Nanobody edits against a CdiI immunity protein domain from Nocardioides

This site asked a binder to handle two kinds of chemistry side by side. On the target, a CdiI immunity protein domain-containing protein from Nocardioides, helices carrying alanine, leucine and valine lay next to loops carrying histidine, glutamine and acidic residues. Covering nonpolar groups generally pays, whereas covering polar ones costs energy unless their bonds to water are replaced.

Target sequence, possibly one domain of the protein: METRALRHFMGAYLHQDFDLVGSVEDNLALFVRQSPALAAALSDEVADLLAHPFTDGELERLLDEMGCEASPPVGKTYRDWLTQIADRVRRTTA

Starting nanobody (VHH): QVQLVESGGGLVQAGGSLRLSCAASGSISSINSMGWYRQAPGKQRELVATILPGVTLVYADSVKGRFTISRDNAKNTVYLQMNSLKPEDTAVYYCRHRDYAPGTAEDYWGQGTQVTVSS

This is the structural model for those sequences.
Amino acid sequence: METRALRHFMGAYLHQDFDLVGSVEDNLALFVRQSPALAAALSDEVADLLAHPFTDGELERLLDEMGCEASPPVGKTYRDWLTQIADRVRRTTA
Amino acid sequence: QVQLVESGGGLVQAGGSLRLSCAASGSISSINSMGWYRQAPGKQRELVATILPGVTLVYADSVKGRFTISRDNAKNTVYLQMNSLKPEDTAVYYCRHRDYAPGTAEDYWGQGTQVTVSS
């Protein structure tokens, strides 16, 4: 399971100061602009990750270990949130 | 385990310019930020400018268009070019280096350098 793009986005963009840039969506747009080839791989990496039967708690732990300091919006699971991130990347890099 | 050496402060008349430098040494994380904060007497320390991972520049609104932050990665040195200085810019300027790691971030601060802008 390849997670290079996912780890980079979580650690280098969604770090402890991500909100100095803005929202998670603002940080994602910045990632796509600054590293388009790596960002293009993100949607497939998320799809591969979500093909595993991880619980939401396991997904949270995985993202935390990658350096993610952001959380899903209230009422959304990590699975839903990652799906939204992948969909947005796919629309902006395709 | 990061040491910071600041230079470039001083006294300058309003409208003048100064250039601050901050060199980092030691064990530097691959994911880090470097920047400048300032603290005026009786006020809280506030962000002036920082370079985030991915070479993203963030400026306080009060300094946009007047201050420019830059970084020389080969020297692990961050610079703050301060133009069109105002008396309101008078403060102690602190270099900040922040290392990011999963679940934690470590801050390193310089000793500070005084900038005084006379009218």

Every structure and every effect on binding described here was predicted by computation, not measured. Residues were numbered sequentially along each chain, without an antibody scheme. At each step a script edited the template, meaning the best design so far.

Step 1, T56F in CDR2, was predicted to improve binding and became the template. The binder's Thr56 had rested against target Leu30 and hydrogen-bonded to Gln34. Phenylalanine gave up that bond but reached both Val21 and Leu30, suggesting that covering these nonpolar helical residues was worth more than the hydroxyl. Elsewhere, binder Ile31 took over from Pro53 in touching target Ala12, and binder Arg98 lost its packing against target Asp17 while keeping their salt bridge.

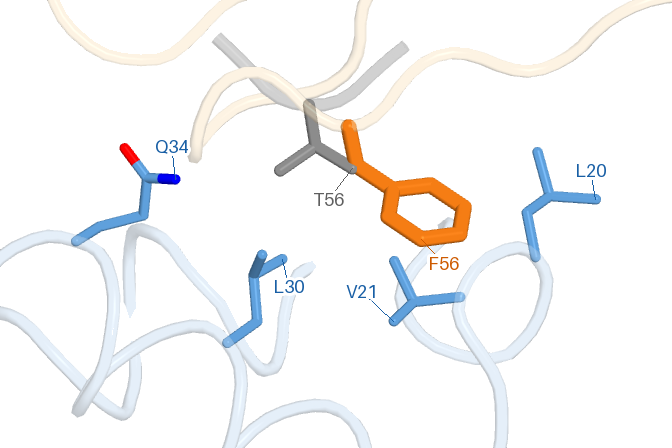
T56F, with the old side chain in gray, the new one in orange, and target Leu20, Val21, Leu30 and Gln34 in blue. The close-ups each come from a single predicted structure, whose polar contacts are dashed; some don't hold up in repeat predictions, and the text doesn't count them.

Step 2, F56V, ranked far lower, so Phe56 stayed. The smaller valine still met target Leu30 but no longer reached Val21. The binder also lost the contacts of Leu52 with target Leu20 and Pro102 with target Gly67, along with the backbone hydrogen bond from Ala101 to target Gln16. New contacts at target His15 and Asp17, including a salt bridge from binder Arg96, apparently did not compensate.

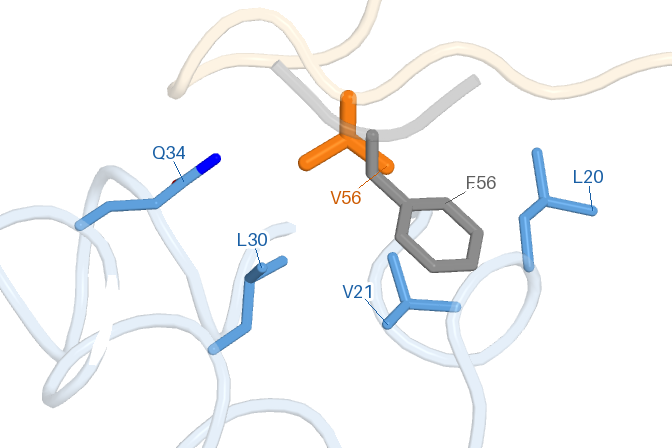
F56V beside target Leu20, Val21, Leu30 and Gln34.

In step 3, A105S in CDR3 was computed to be strongly unfavorable and was dropped. Alanine's methyl group had lain against target Gln16, and serine replaced that contact with a hydrogen bond. Although binder Pro53 regained target Ala12, CDR3 lost its backbone bonds from Ala101 to target Gln16 and from Gly103 to target Glu69, and Pro102 left target Gly67. One new bond seemed to have come at the price of the loop's wider fit.

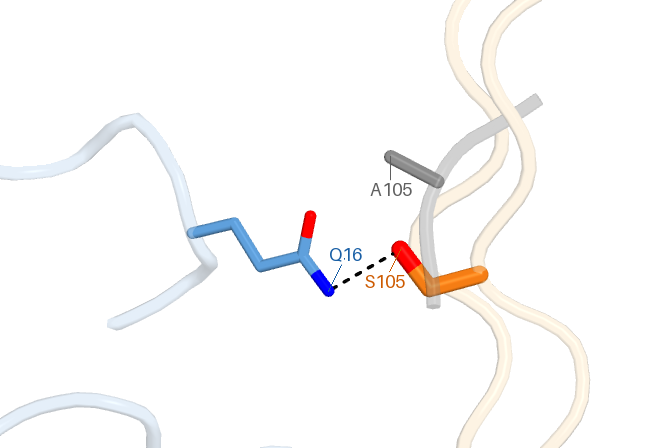
A105S beside target Gln16.

Step 4, L52I in CDR2, was predicted to impair binding severely and was not kept. Binder Leu52 had sat against target Leu20, whereas the variant could not be placed on the target with confidence. Isoleucine is just as nonpolar but branches closer to the backbone, so shape was a plausible cause, though there were no contacts to confirm it.

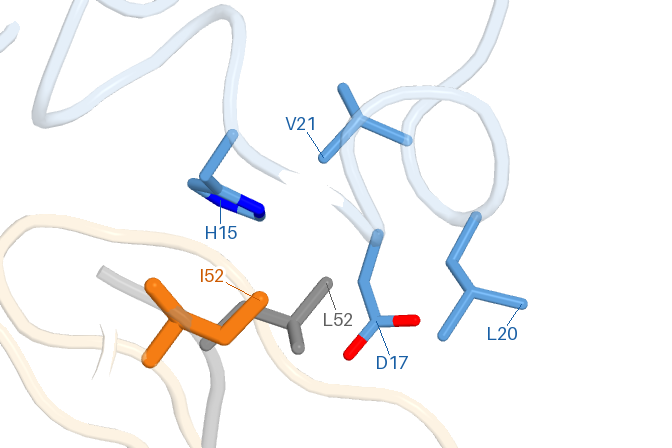
L52I laid onto the earlier design's pose, with target His15, Asp17, Leu20 and Val21.

The CDR3 edit of step 5, Y100Q, ranked far below the template. Binder Tyr100 had lain across the target loop of His15, Gln16 and Asp17 and hydrogen-bonded to Asp17. With glutamine, no reliable binding arrangement emerged. An amide can form hydrogen bonds, but it probably could not replace the broad, rigid face of the ring.

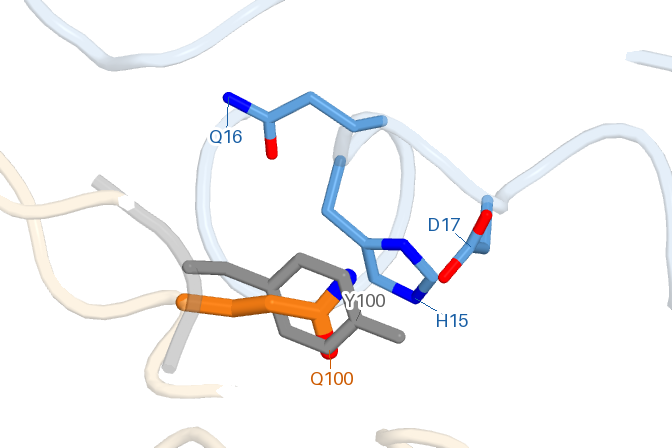
Y100Q laid onto the earlier design's pose, with target His15, Gln16 and Asp17.

Step 6, G103N, was predicted to be damaging, and glycine was retained. The backbone of binder Gly103 had hydrogen-bonded to target Glu69, while asparagine only grazed target Gln16, Asp64 and Glu69. Glycine's flexibility may have been what let this part of CDR3 present its backbone to the carboxylate.

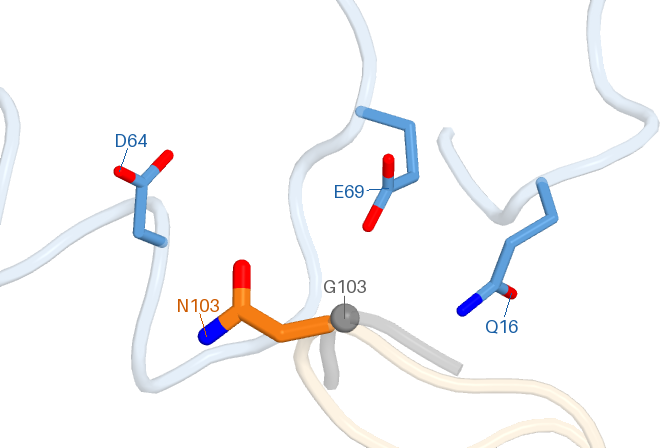
G103N among target Gln16, Asp64 and Glu69.

Step 7, G54M in CDR2, was computed to be favorable and was carried forward. Binder Gly54 had offered only a backbone hydrogen bond to target Gln34. Methionine preserved it and laid a side chain against His8, Ala12 and Tyr13 on a target helix. The gain probably came from a flexible, nonpolar chain covering more surface without displacing an existing contact.

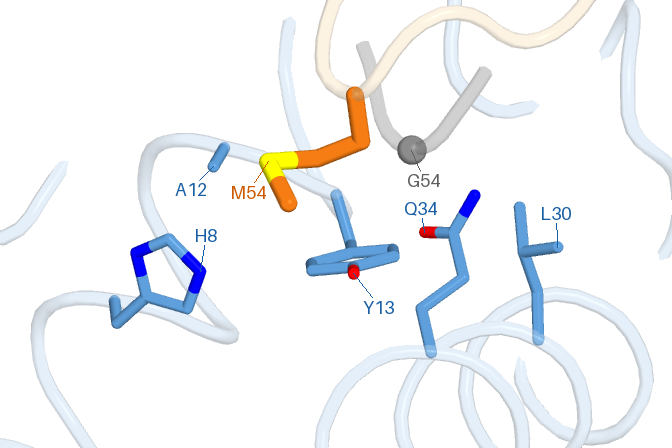
G54M with target His8, Ala12, Tyr13, Leu30 and Gln34.

In step 8, Y100H was predicted to be tolerated, ranking about level with the template, which kept tyrosine. Histidine covered the same three target loop residues and exchanged the hydrogen bond to Asp17 for bonds to the backbone and side chain of Gln16. Among other shifts, binder Ser33 gained a hydrogen bond to target Asp17, while binder Arg98 lost its salt bridge and Ala101 its backbone bond. A different polar ring seemed able to serve here, with gains and losses roughly cancelling.

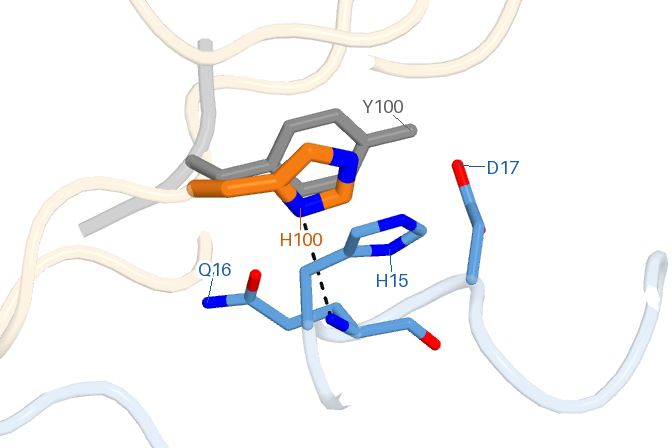
Y100H beside target His15, Gln16 and Asp17.

Step 9, I31F+R98Q, was predicted to be highly damaging, and neither edit was kept. Ile31 in CDR1 had fitted against target Gly11 and Ala12, and Arg98 in CDR3 had paired with the negative charge of target Asp17. The modelled placement of the variant was uncertain. A phenyl ring might have crowded the helix, and neutral glutamine could not form a salt bridge, but the two effects were not separated.

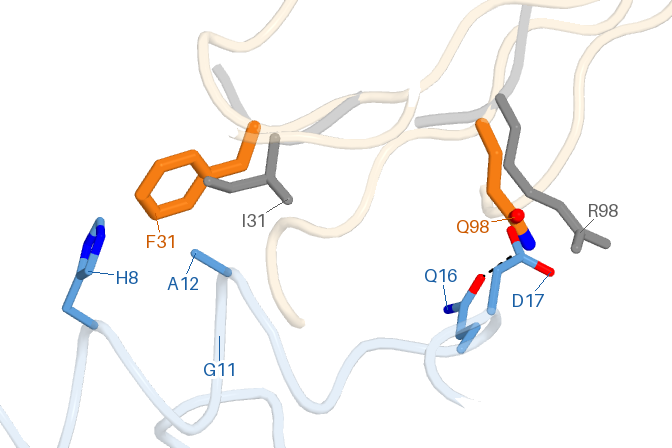
I31F+R98Q with target His8, Gly11, Ala12, Gln16 and Asp17.

Step 10, I31L+D99N, ranked higher, and both edits entered the template. Binder Leu31 touched target Gly11 and Ala12 just as isoleucine had, and binder position 99 made no lasting target contact before or after. The contacts therefore did not explain the gain. Removing a negative charge near an acidic site could have helped, as could leucine's shape, but neither edit was tested alone.

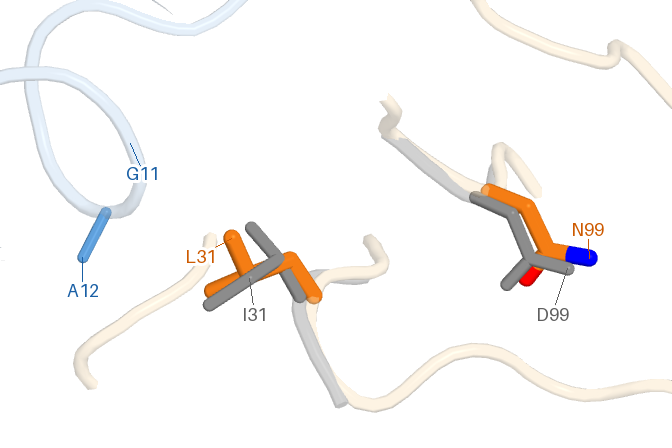
I31L+D99N with target Gly11 and Ala12.

Y100K, in step 11, was computed to be very unfavorable and was discarded. Where tyrosine had covered target His15, Gln16 and Asp17, lysine left the binder without a dependable pose. A positive charge might seem a natural partner for Asp17, but this result, together with those for glutamine and histidine, suggested that the ring mattered more.

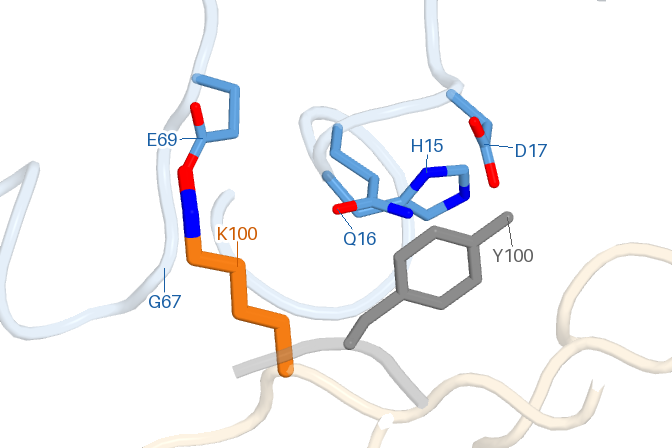
Y100K with target His15, Gln16, Asp17, Gly67 and Glu69.

Step 12, A105L, was predicted to impair binding, so alanine remained. Both side chains lay against target Gln16, and the larger one found no new partner. The contacts gave no clear cause, although the serine and leucine results together suggested that this CDR3 position suited something both small and nonpolar.

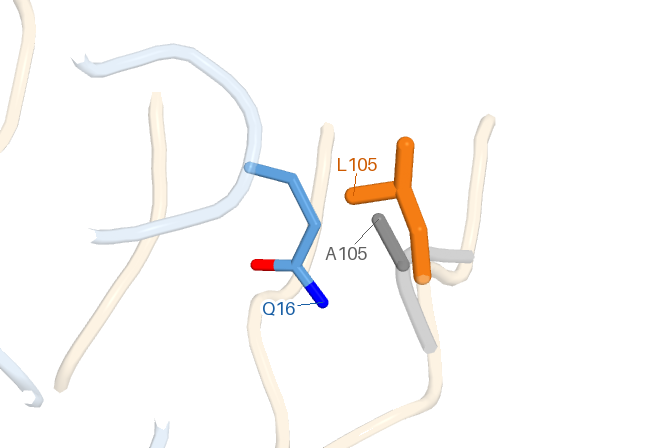
A105L beside target Gln16.

In step 13, M54F+Y100D ranked far lower and was set aside. Binder Met54 had covered target His8, Ala12 and Tyr13, and Tyr100 the neighboring target loop, but the variant yielded no trustworthy complex. Aspartate removed the ring and would have put a negative charge near target Asp17, while rigid phenylalanine may have fitted the helix less well than methionine. The share of each edit remained unknown.

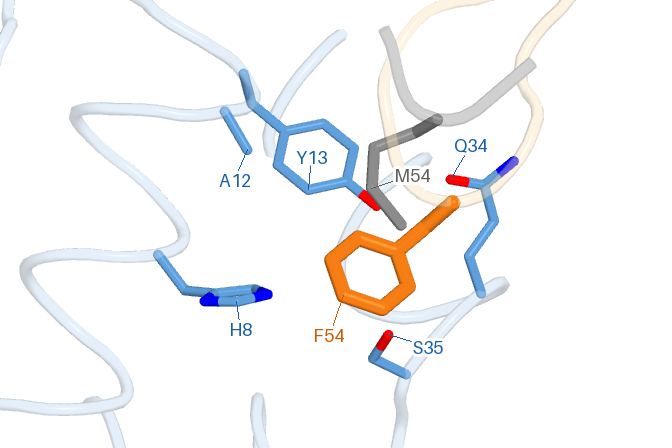
M54F with target His8, Ala12, Tyr13, Gln34 and Ser35.

Step 14, A101Y, was computed to be roughly neutral, and the template was left unchanged. Either residue at this CDR3 position hydrogen-bonded to target Gln16 through its backbone. The added ring made no target contact, which probably explained why so large a change in size mattered so little.

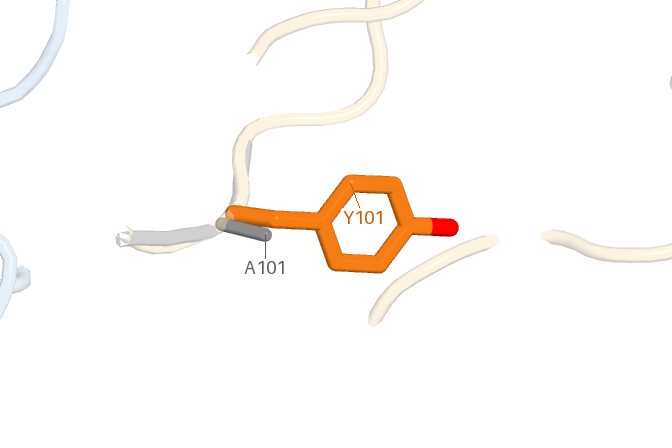
A101Y, with no target residue close enough to be drawn.

Step 15, F56V, was predicted to be advantageous and was adopted. As in step 2, valine kept target Leu30 and gave up Val21, but this time no contacts were lost elsewhere, and binder Val58 came to rest on target Leu20. The template had acquired G54M and I31L+D99N since the same edit ranked far lower. Perhaps Met54 now steadied CDR2 enough for a smaller residue to settle in, though which earlier edit made the difference was not established.

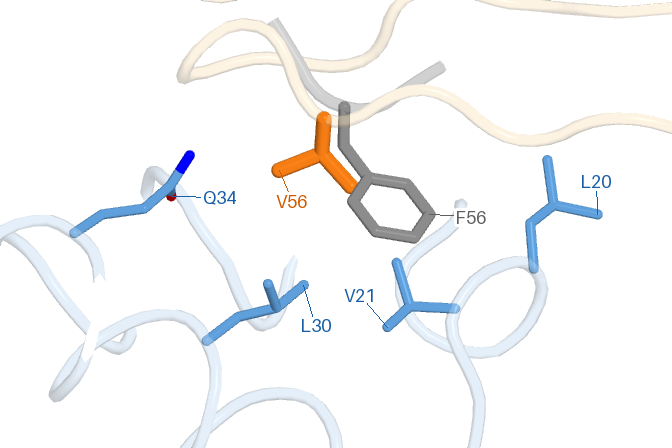
F56V with target Leu20, Val21, Leu30 and Gln34.

With M54I in step 16, the design ranked lower, and methionine stayed. Isoleucine retained the backbone bond to target Gln34 and the contacts with His8 and Ala12, but lost Tyr13. Its shorter, branched side chain apparently lacked the reach to cover the whole patch.

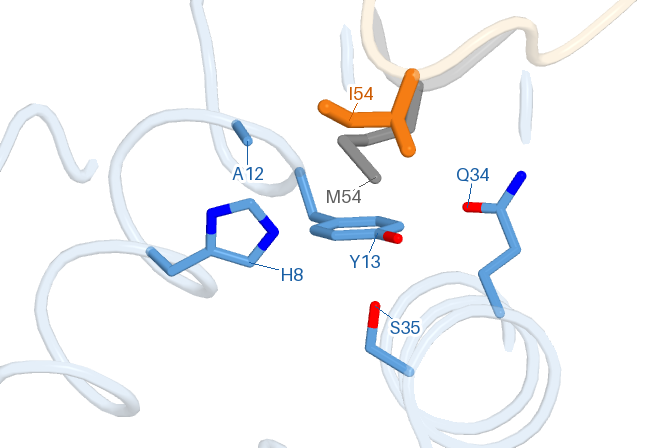
M54I with target His8, Ala12, Tyr13, Gln34 and Ser35.

Step 17, R98Y, was computed to be unfavorable and was not carried forward. Binder Arg98 had both leaned on target Asp17 and formed a salt bridge with it, whereas tyrosine lay against Gln16. Binder Arg96 took up a salt bridge to Asp17, yet CDR3 lost the backbone bonds of Ala101 and Gly103 and the contact of Pro102 with target Glu65. Arg98 thus seemed to help position the loop as well as supply a charge.

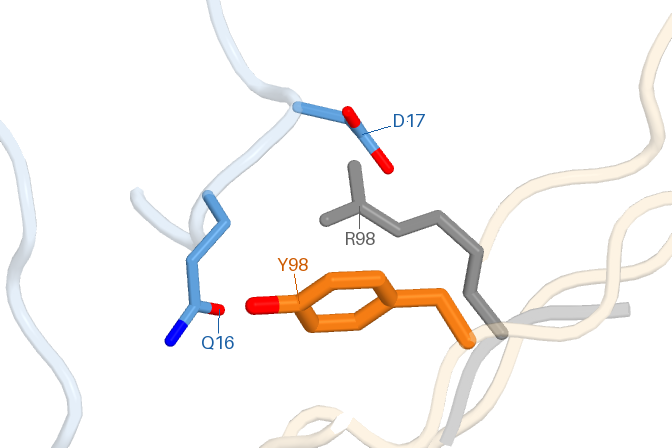
R98Y beside target Gln16 and Asp17.

In step 18, L52I was predicted to impair binding, though less severely than in step 4, and leucine was retained. On this template isoleucine touched target His15 and Leu20, as leucine did. Around it, binder Val56 moved from target Leu30 to Val21, Met54 gained packing against target Gln34, and Arg98 lost its packing against target Asp17. The different branching may have nudged the interface into a poorer fit.

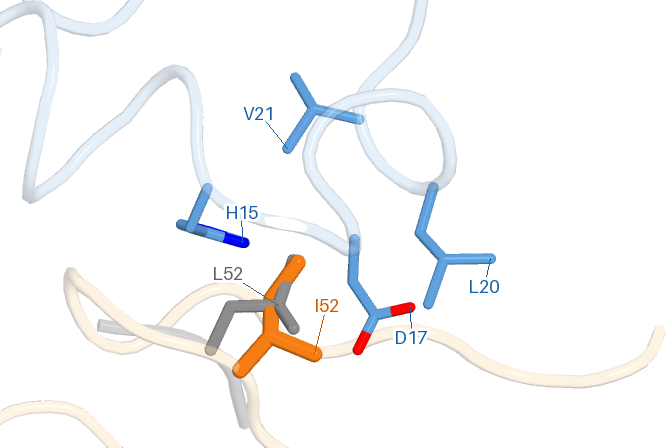
L52I with target His15, Asp17, Leu20 and Val21.

Step 19, L52N+M54Q, ranked far lower and left the template as it was. Binder Leu52 had covered target His15 and Leu20, and Met54 had covered target His8, Ala12 and Tyr13. With amides at both positions, no convincing pose was found. Polar groups were probably costly to bury on this surface, although the loss could not be assigned to either edit alone.

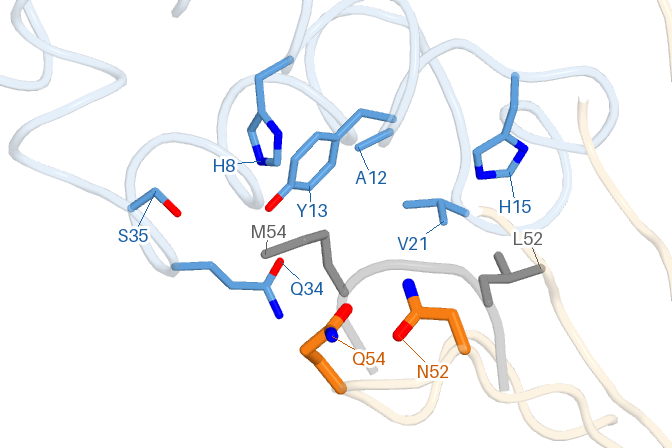
L52N+M54Q laid onto the earlier design's pose, with target His8, Ala12, Tyr13, His15, Val21, Gln34 and Ser35.

The best design overall was the template from step 15, which differed from the start by I31L+G54M+T56V+D99N. It ranked far higher than the starting nanobody, and its interface was predicted with confidence.

Final sequence: QVQLVESGGGLVQAGGSLRLSCAASGSISSLNSMGWYRQAPGKQRELVATILPMVVLVYADSVKGRFTISRDNAKNTVYLQMNSLKPEDTAVYYCRHRNYAPGTAEDYWGQGTQVTVSS

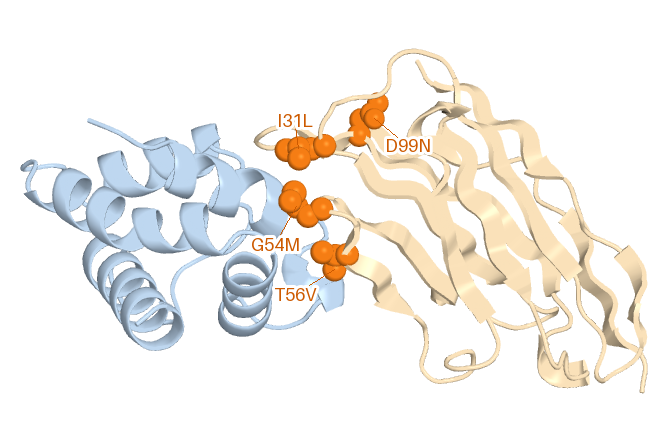
The whole final complex, with the target in pale blue, the binder in pale orange and the side chains that differ from the start as orange spheres.

Against the target's helices, the predictions favored nonpolar side chains of particular shapes. Binder Leu31 covered target Gly11 and Ala12, Leu52 met target His15 and Leu20, and the long Met54 spanned target His8, Ala12 and Tyr13 while its backbone bonded to Gln34. Binder Pro53, Val56 and Val58 completed this face at target His15, Leu30 and Leu20, respectively. Position 56 did best with a nonpolar residue, but the preferred size depended on the rest of the binder.

Against the target's polar loops, the predictions favored arginine at binder position 98 to pair with Asp17, and a ring capable of hydrogen bonding, tyrosine or histidine, at position 100. The rest of CDR3 worked largely through its backbone, with positions 101 and 104 bonding to target Gln16 and 103 to target Glu69, while Pro102 rested on target Glu65 and Gly67. Glycine at 103 and alanine at 105 were preferred, whereas 101 tolerated a large side chain. The edits to avoid, by these predictions, were isoleucine at 52 or 54, amides at both together, removal of the ring at 100 or the arginine at 98, and larger or more polar residues at 103 and 105.